# An antibody Fv against a bacterial winged helix-turn-helix protein

Our starting design is an antibody Fv with no reliably predicted position on its target, a bacterial winged helix-turn-helix domain-containing protein. Every structure and binding outcome here is computed, and none comes from an experiment.

Target: MRYSEFKNLIEEDLRANPAGKTWKELKASLSLPYSQPCAEWIAQLELDIGLERKEKKGNALIWKLSRA

Starting design: VH: QVQLVQSGAEVKKPGASVKVSCKASGYIFTDDSINWMRQAPGQGLEWMGWIYLDSGTTKYADKFQGRVTFTLDTSISTAYMELSRLRSDDTAVYYCARFRDGEDEDKEYWGQGTLVTVSS VL: DVVMTQSPLSLPVTLGQPASISCRSSQSVVDSNGDTYLHWYLQKPGQSPQLLIYKASNRYSGVPDRFSGSGSGTDFTLKISRVEAEDVGVYYCMQNLGPVNTFGQGTKLEIK

Modelled complex:
């Protein structure tokens, strides 16, 4: 999967879910094969779509867009 | 098989610092966190904070803010907790733990504990 | 911070009898998906804490079925249907919804 495809999938799902999702929830809902996302892609998502990972539930950070 | 193994007991004087290690064997640093707790003699468990393993992002309990630092050395799969300006009421057993995260096969891991004694 | 309040703090129990421990949170520990971030631990004498029940009602691997958890929102209960000698120790509830995690004060279970 290319970064641009990944970005679009993540952005669309998080816009539909403004309370946010963990990586495991995103992986399940988008049928992604990755055990974890690349740190480089996470950093790029922070720049490109305003991804924030400031909240947590259980052991995992919540992926959320900075503006709904 | 995953195991969290902590460094050995420490005896410190008031005003010193202590650094406790927590080595993960068979554990892959992923989208996950290590939590630190302590337990003073005869007292309950106290959460000190966590460190997120992919980014090194930390959260400290307010009581320890400014005195505690969590760090990682990913090359040896080891998390560290450093507590500064020790006082006698910091005498406790310190634990690292990975809390279970949701899936049926997912496991909870606790270190064996590290006794830190602060005495003059 | 979410305050977790356990009752009782001391629980002497006759061997073979049931036991019940309450845990109340100062605010909901349920997320927007309906998942409950309330867990129960047992710390046996001289040991690290061990997970018993996760997400309010799910027994962790290897935990005997005499242990059960129930409750929702802010009120939670751990039950032991028939207390055995190996159940002696301190029981803690813990919440980890949000960035700050908190433990209850602990309930010391002992055989009288």
């Amino acid at each position: 999967m290319r970064y641009s495809e990944f970005k679009n999938l993540i952005e669309e799902d998080l816009r539909a879910n403004p309370a946010g999702k963990t990586w495991k929830e995103l992986k399940a809902s988008l049928s992604l094969p990755y055990s974890q996302p690349c740190a480089e892609w996470i950093a790029q998502l922070e720049l490109d779509i305003g991804l924030e990972r400031k909240e947590k539930k259980g052991n995992a950070l919540i992926w959320k867009l900075s503006r709904a | 098989q995953v195991q969290l193994v902590q460094s050995g007991a420490e005896v410190k004087k008031p005003g010193a610092s202590v650094k406790v290690s927590c080595k993960a064997s068979g554990y892959i640093f992923t989208d996950d966190s290590i939590n630190w707790m302590r337990q003073a003699p005869g007292q309950g468990l106290e959460w000190m904070g966590w460190i997120y393993l992919d980014s090194g992002t930390t959260k400290y309990a307010d009581k320890f803010q400014g005195r505690v630092t969590f760090t990682l050395d990913t090359s040896i799969s080891t998390a560290y907790m450093e507590l500064s300006r020790l006082r006698s009421d910091d005498t406790a057993v310190y634990y690292c733990a990975r809390f279970r995260d949701g899936e049926d096969e997912d496991k909870e891991y606790w270190g064996q504990g590290t006794l830190v004694t602060v005495s003059s | 911070d979410v305050v977790m309040t356990q009752s009782p703090l001391s629980l002497p129990v006759t061997l073979g009898q049931p036991a019940s421990i309450s845990c109340r949170s100062s605010q909901s520990v349920v997320d927007s998906n309906g998942d409950t971030y309330l867990h129960w631990y047992l710390q046996k004498p001289g040991q690290s804490p061990q997970l018993l029940i996760y997400k309010a009602s799910n027994r962790y691997s290897g935990v005997p079925d005499r242990f059960s958890g129930s409750g929702s929102g802010t009120d939670f209960t751990l039950k032991i249907s028939r207390v055995e000698a190996e159940d002696v120790g301190v029981y803690y509830c813990m919440q980890n919804l949000g960035p700050v995690n908190t433990f209850g004060q602990g309930t010391k279970l002992e055989i009288k």

Residues are numbered sequentially along each chain, not by an antibody scheme.

## The binding loops of both chains

We begin with heavy-chain D31E and Y52G and light-chain D31G, which lengthen one acid and remove a ring and another acid. The old residues have no dependable contacts. Does this variant show enhanced predicted affinity over the start?

Prediction: No, diminished. Its placement stays uncertain, so contacts cannot tell us why.

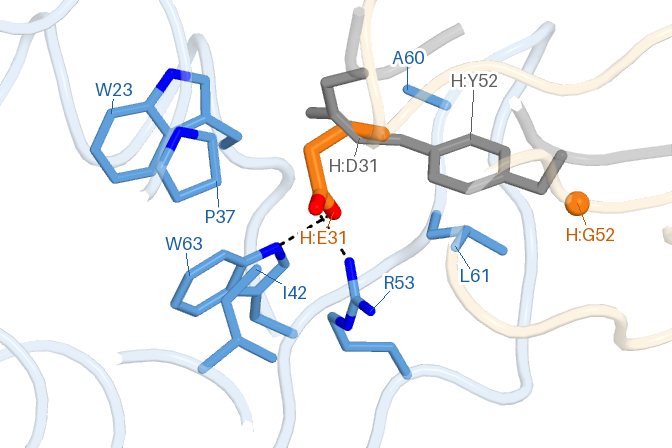
Heavy-chain D31E and Y52G with target residues including Ile42, Ala60 and Leu61; old side chains are gray, new ones orange and target residues blue. Only one of the repeated predictions is pictured each time, with dashes for its possible hydrogen bonds; some don't hold up in repeat predictions, and the text doesn't count them.

Return to the start and make heavy-chain S55N with light-chain D31F and L97D, moving a negative charge from CDR-L1 to CDR-L3. Is this modelled as a poorer binder?

Prediction: Yes, poorer. It finds no clear position, and we cannot single out a substitution.

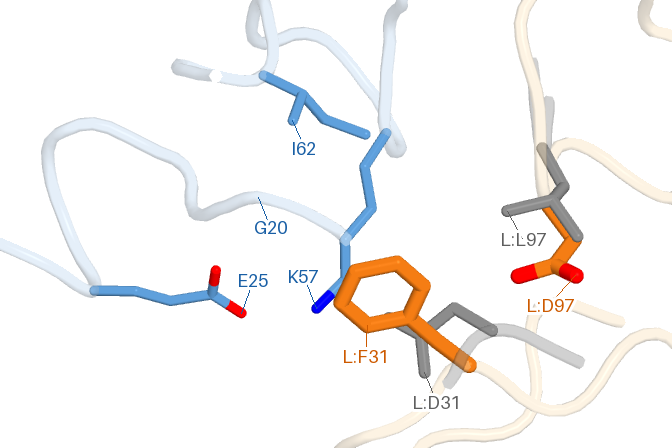
Light-chain D31F and L97D with target Gly20, Glu25, Lys57 and Ile62.

Heavy-chain S33Y puts a large ring in CDR-H1. True or false: the Fv is no longer expected to bind as well as the running best.

Prediction: True, it binds less well. The bulk may be unwelcome, but we have no trustworthy structure to check.

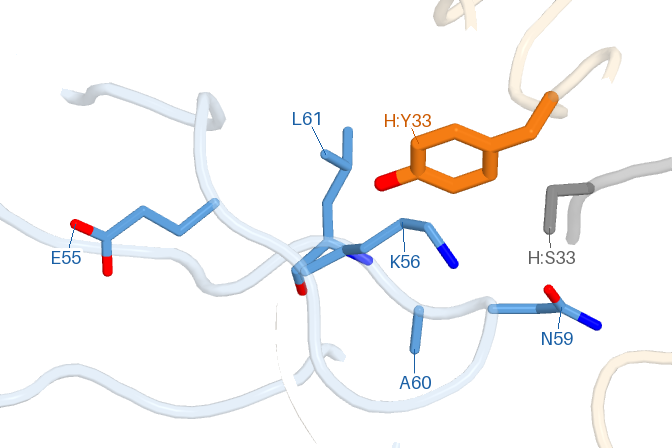
Heavy-chain S33Y with target residues including Lys56, Asn59 and Leu61.

Heavy-chain Y52H and D101I and light-chain Y37M replace two tyrosines and an acid. Do they make a weaker predicted binder?

Prediction: Yes, weaker. The interface remains undefined, and so does the cause.

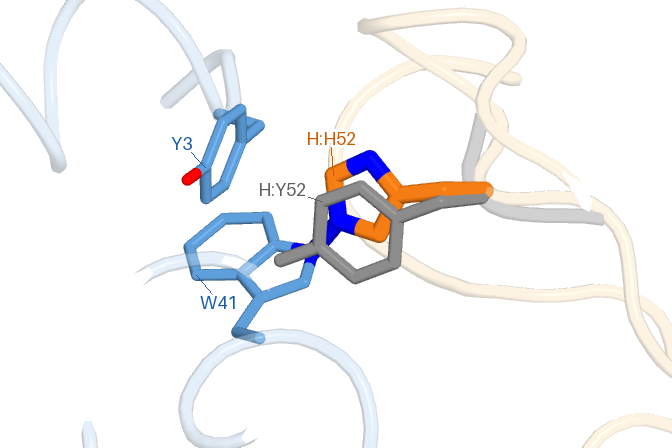
Heavy-chain Y52H with target Tyr3 and Trp41, the old binder laid onto the new pose.

Heavy-chain D101H exchanges that same CDR-H3 acid for a mostly neutral ring. How is the computed favourability of binding affected?

Prediction: It is essentially unaffected. The Fv still does not settle, and we keep the start.

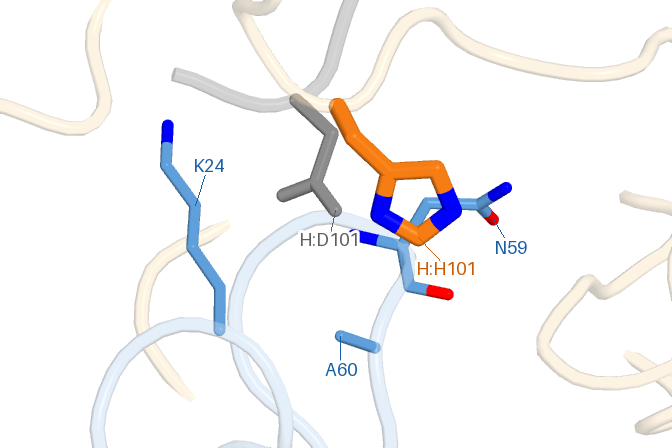
Heavy-chain D101H with target Lys24, Asn59 and Ala60.

Heavy-chain S33Q and D106G and light-chain D31N enlarge a polar side chain and remove two negative charges. Is predicted affinity enhanced?

Prediction: No, diminished. Both larger replacements for heavy-chain Ser33 occur in poorer variants, although this round does not isolate glutamine's effect.

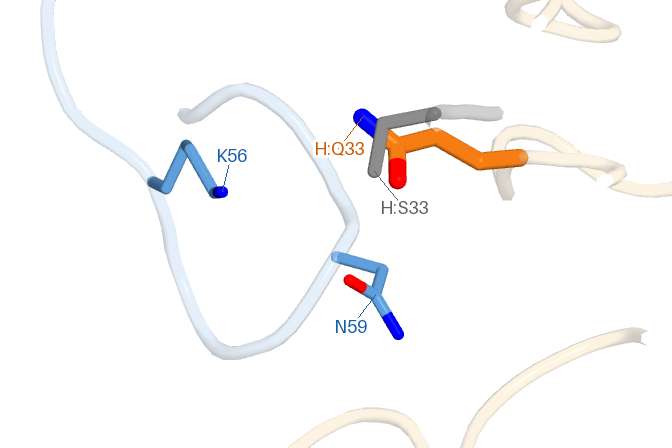
Heavy-chain S33Q with target Lys56 and Asn59.

## CDR-H2

Heavy-chain T57V replaces a hydroxyl with a methyl group, on a threonine with no assignable partner. Is this variant expected to be a poorer binder than the start?

Prediction: No, it is a far better binder and becomes the running best. The Fv now takes a definite position, with heavy-chain Val57 against target Lys54. Valine keeps threonine's branched shape, so the likely advantage is a nonpolar surface that suits the hydrocarbon stem of lysine.

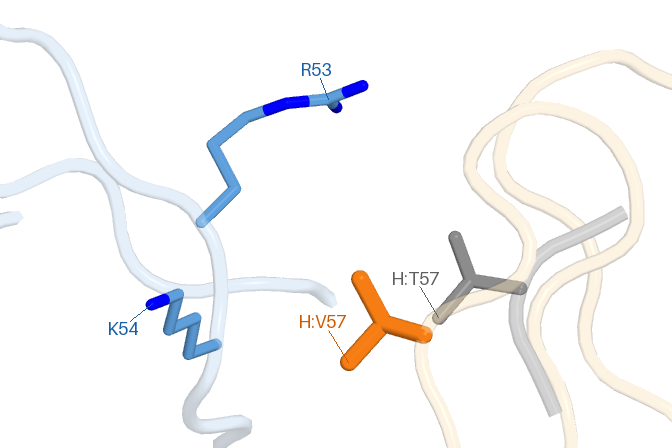
Heavy-chain T57V with target Arg53 and Lys54.

## The light chain at target Lys56 and Lys57

With Val57 carried forward, light-chain Asn101 hydrogen-bonds to target Lys56. True or false: with light-chain N101Y, modelled binding falls short of the running best.

Prediction: True, it binds less well. Tyrosine bonds to target Lys56 and the Gly58 backbone, and heavy-chain Ser33 gains a bond to that lysine. However, heavy-chain Tyr52 loses its hold on target Asn59, and the light-chain Asn96 backbone releases Lys56. The ring probably costs its neighbours more than it contributes.

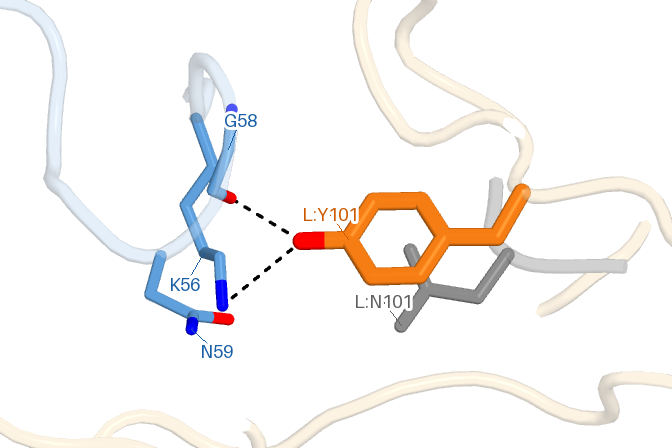
Light-chain N101Y with target Lys56, Gly58 and Asn59.

Light-chain Asp31 lies against target Lys57 and forms a salt bridge with it, but also sits near the like charge of target Glu25. Does light-chain D31V weaken predicted binding?

Prediction: Yes, greatly. The Fv loses its defined position, which suggests that the salt bridge outweighs the repulsion. The earlier variants with glycine, phenylalanine or asparagine here also fare worse, though each carries other substitutions.

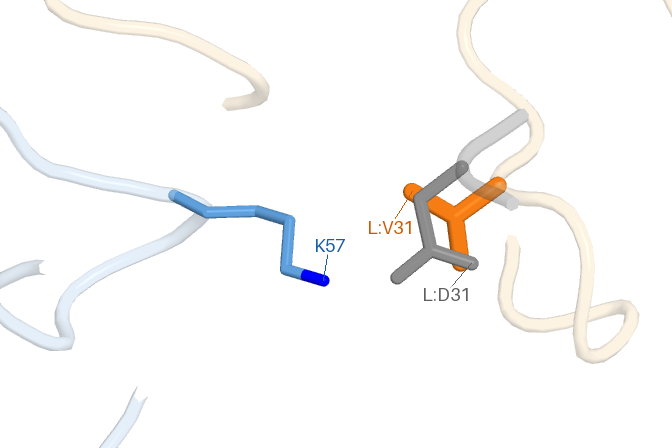
Light-chain D31V with target Lys57, the variant laid onto the earlier design's pose.

## Around CDR-H1 and CDR-L3

Heavy-chain Thr30 only grazes target Gln36. How does heavy-chain T30I affect the computed favourability of binding?

Prediction: It stays about the same, so threonine remains. Isoleucine reaches target Ala39 and Ile42, a sensible nonpolar match, yet the added contact brings no clear benefit.

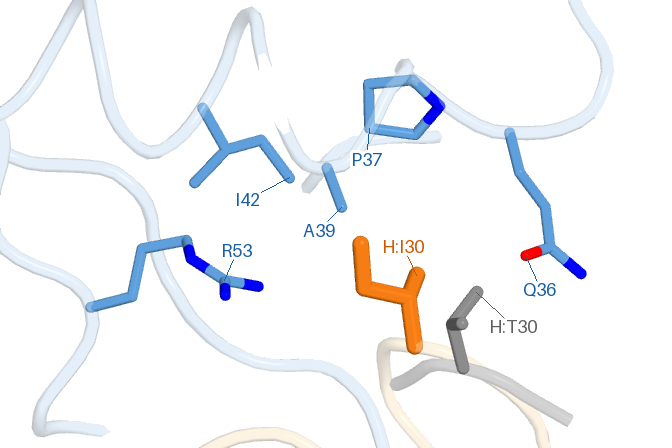
Heavy-chain T30I with target residues including Gln36, Ala39 and Ile42.

Light-chain Pro99 makes only glancing contact with target Lys56. Does light-chain P99N enhance predicted affinity over the running best?

Prediction: Yes, greatly, and we carry it forward. Asparagine rests against target Glu55 and hydrogen-bonds to the Lys56 backbone, while the heavy-chain Arg100 backbone loses a bond to target Asn59. Proline cannot donate a hydrogen bond, so an amide plausibly suits this exposed target backbone better. Freeing CDR-L3 from proline's constraint may also help.

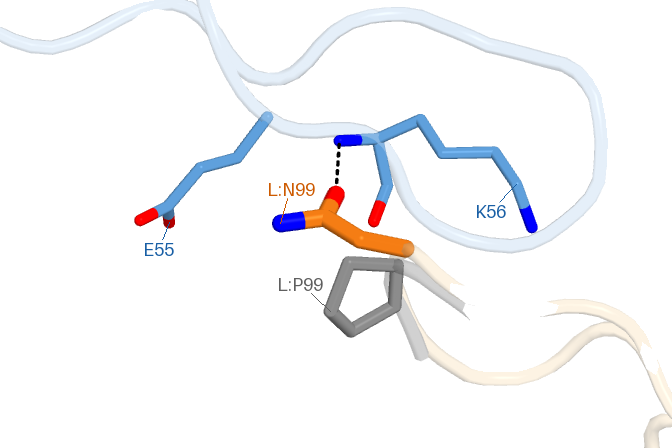
Light-chain P99N with target Glu55 and Lys56.

Now combine heavy-chain I28T and T30I with light-chain A56L. Of the old residues, Thr30 brushes target Gln36 and the others make no lasting contact. Is this modelled as a poorer binder?

Prediction: No, it is better, and all three substitutions enter the running best. Heavy-chain Ile30 nestles against target Gln36, Pro37 and Ile42, and its backbone bonds to Gln36. Heavy-chain Thr28 just reaches that glutamine, while light-chain Leu56 has no steady partner. Elsewhere, heavy-chain Asp101 gains contact with target Asn59 and Ala60, and heavy-chain Glu103 forms a salt bridge with target Lys27. Since T30I alone makes little difference in the earlier background, we cannot credit any single substitution.

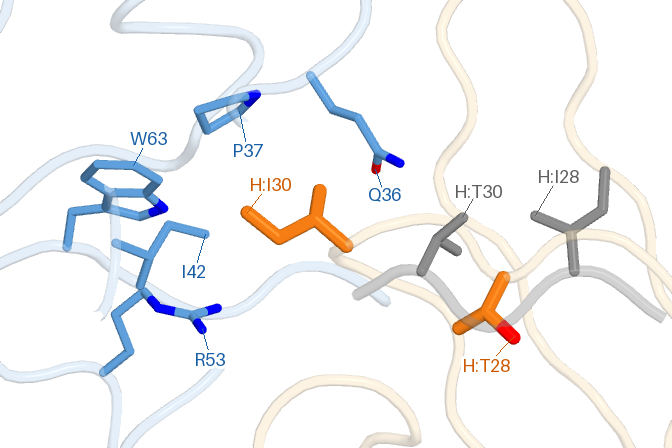
Heavy-chain T30I and I28T with target residues including Gln36, Pro37 and Ile42.

## Around target Gly58 and Asn59

Heavy-chain Tyr52 lies against target Lys56, Asn59 and Leu61 and bonds to the Asn59 backbone. Heavy-chain Asp106 skims target Lys24, and light-chain Asn101 bonds to target Lys56. True or false: with heavy-chain Y52F and D106T and light-chain N101D, predicted binding suffers.

Prediction: False, it binds about as well, and the running best stands. Phenylalanine loses the hydrogen bond but keeps the packing and adds target Ala60. Threonine makes no steady contact, and the new aspartate forms a salt bridge with Lys56. Heavy-chain Val57 also reaches target Leu61, while heavy-chain Asp101 leaves Ala60. Gains and losses may cancel.

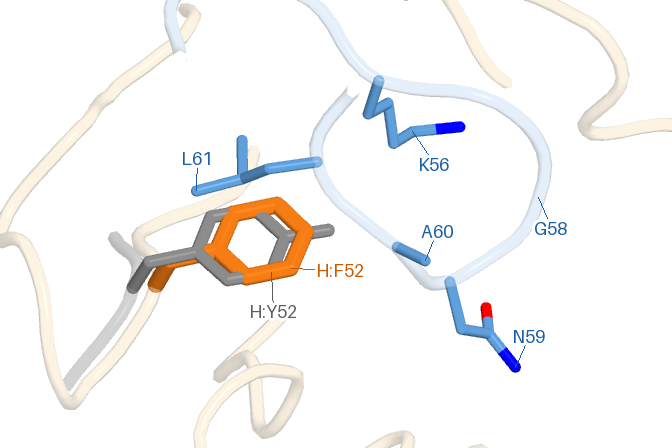
Heavy-chain Y52F with target residues including Lys56, Asn59, Ala60 and Leu61.

Light-chain Tyr37 covers target Lys57 and Gly58. Does light-chain Y37R make a weaker predicted binder?

Prediction: Yes, far weaker. Arginine scarcely meets Gly58, and the Fv shifts. Heavy-chain Asp32 and Ser33 gain hydrogen bonds to target Asn59, but heavy-chain Phe29 leaves target Gln36, and heavy-chain Ile30 loses its bond to Gln36 and its contact with Pro37. A flexible cation is probably a poor replacement for a flat ring beside a lysine.

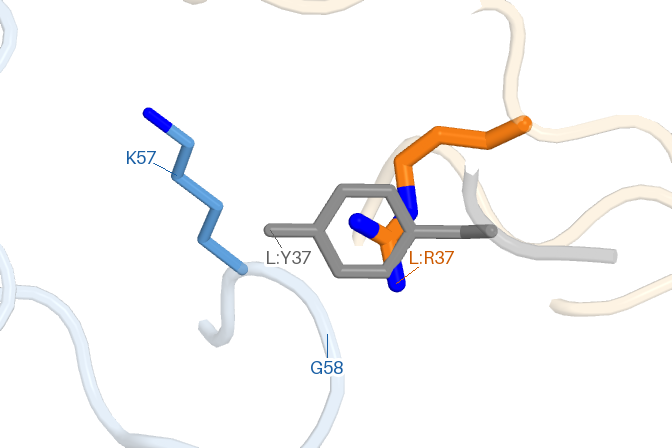
Light-chain Y37R with target Lys57 and Gly58.

Light-chain Leu97 leans on target Lys57 and shares a backbone-to-backbone hydrogen bond with target Gly58. How does light-chain L97M affect the computed favourability of binding?

Prediction: It hardly changes, and leucine stays. Methionine keeps the backbone bond without the Lys57 contact, suggesting that this side-chain packing matters little.

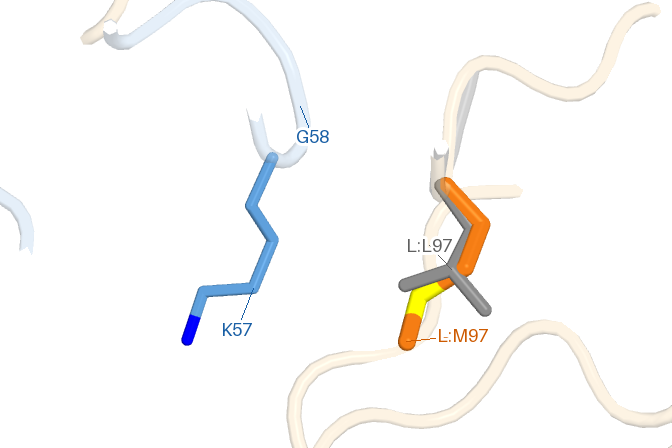
Light-chain L97M with target Lys57 and Gly58.

## The whole interface

The best design carries heavy-chain I28T, T30I and T57V with light-chain A56L and P99N. It has a confidently modelled interface and is predicted to bind far better than the start.

Final design: VH: QVQLVQSGAEVKKPGASVKVSCKASGYTFIDDSINWMRQAPGQGLEWMGWIYLDSGVTKYADKFQGRVTFTLDTSISTAYMELSRLRSDDTAVYYCARFRDGEDEDKEYWGQGTLVTVSS VL: DVVMTQSPLSLPVTLGQPASISCRSSQSVVDSNGDTYLHWYLQKPGQSPQLLIYKLSNRYSGVPDRFSGSGSGTDFTLKISRVEAEDVGVYYCMQNLGNVNTFGQGTKLEIK

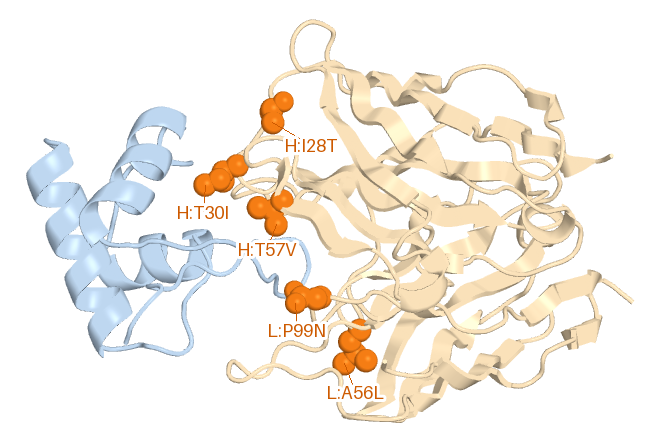
The final complex, with the target pale blue, the binder pale orange and side chains that differ from the start as orange spheres.

So what does this target want? The predictions favour a close fit along its lysine-rich loop from Arg53 to Leu61. The clearest preferences are a small nonpolar side chain at heavy-chain 57 against target Lys54, and an amide at light-chain 99 for the target Lys56 backbone. Target Lys57 is best served by an acid at light-chain 31 and an aromatic ring at light-chain 37.

Around these, the favoured design sets heavy-chain aromatics Trp50, Tyr52 and Phe99 against the loop, and pairs heavy-chain Asp54, Asp101 and Glu103 with target Arg53, Lys24 and Lys27, respectively. Heavy-chain Ile30 covers the target patch around Pro37. The individual worth of these contacts is less certain.

The predictions argue against removing the acid at light-chain 31, putting arginine at light-chain 37, or adding bulk at light-chain 101 and, more tentatively, heavy-chain 33. Weigh each new contact against what its neighbours lose.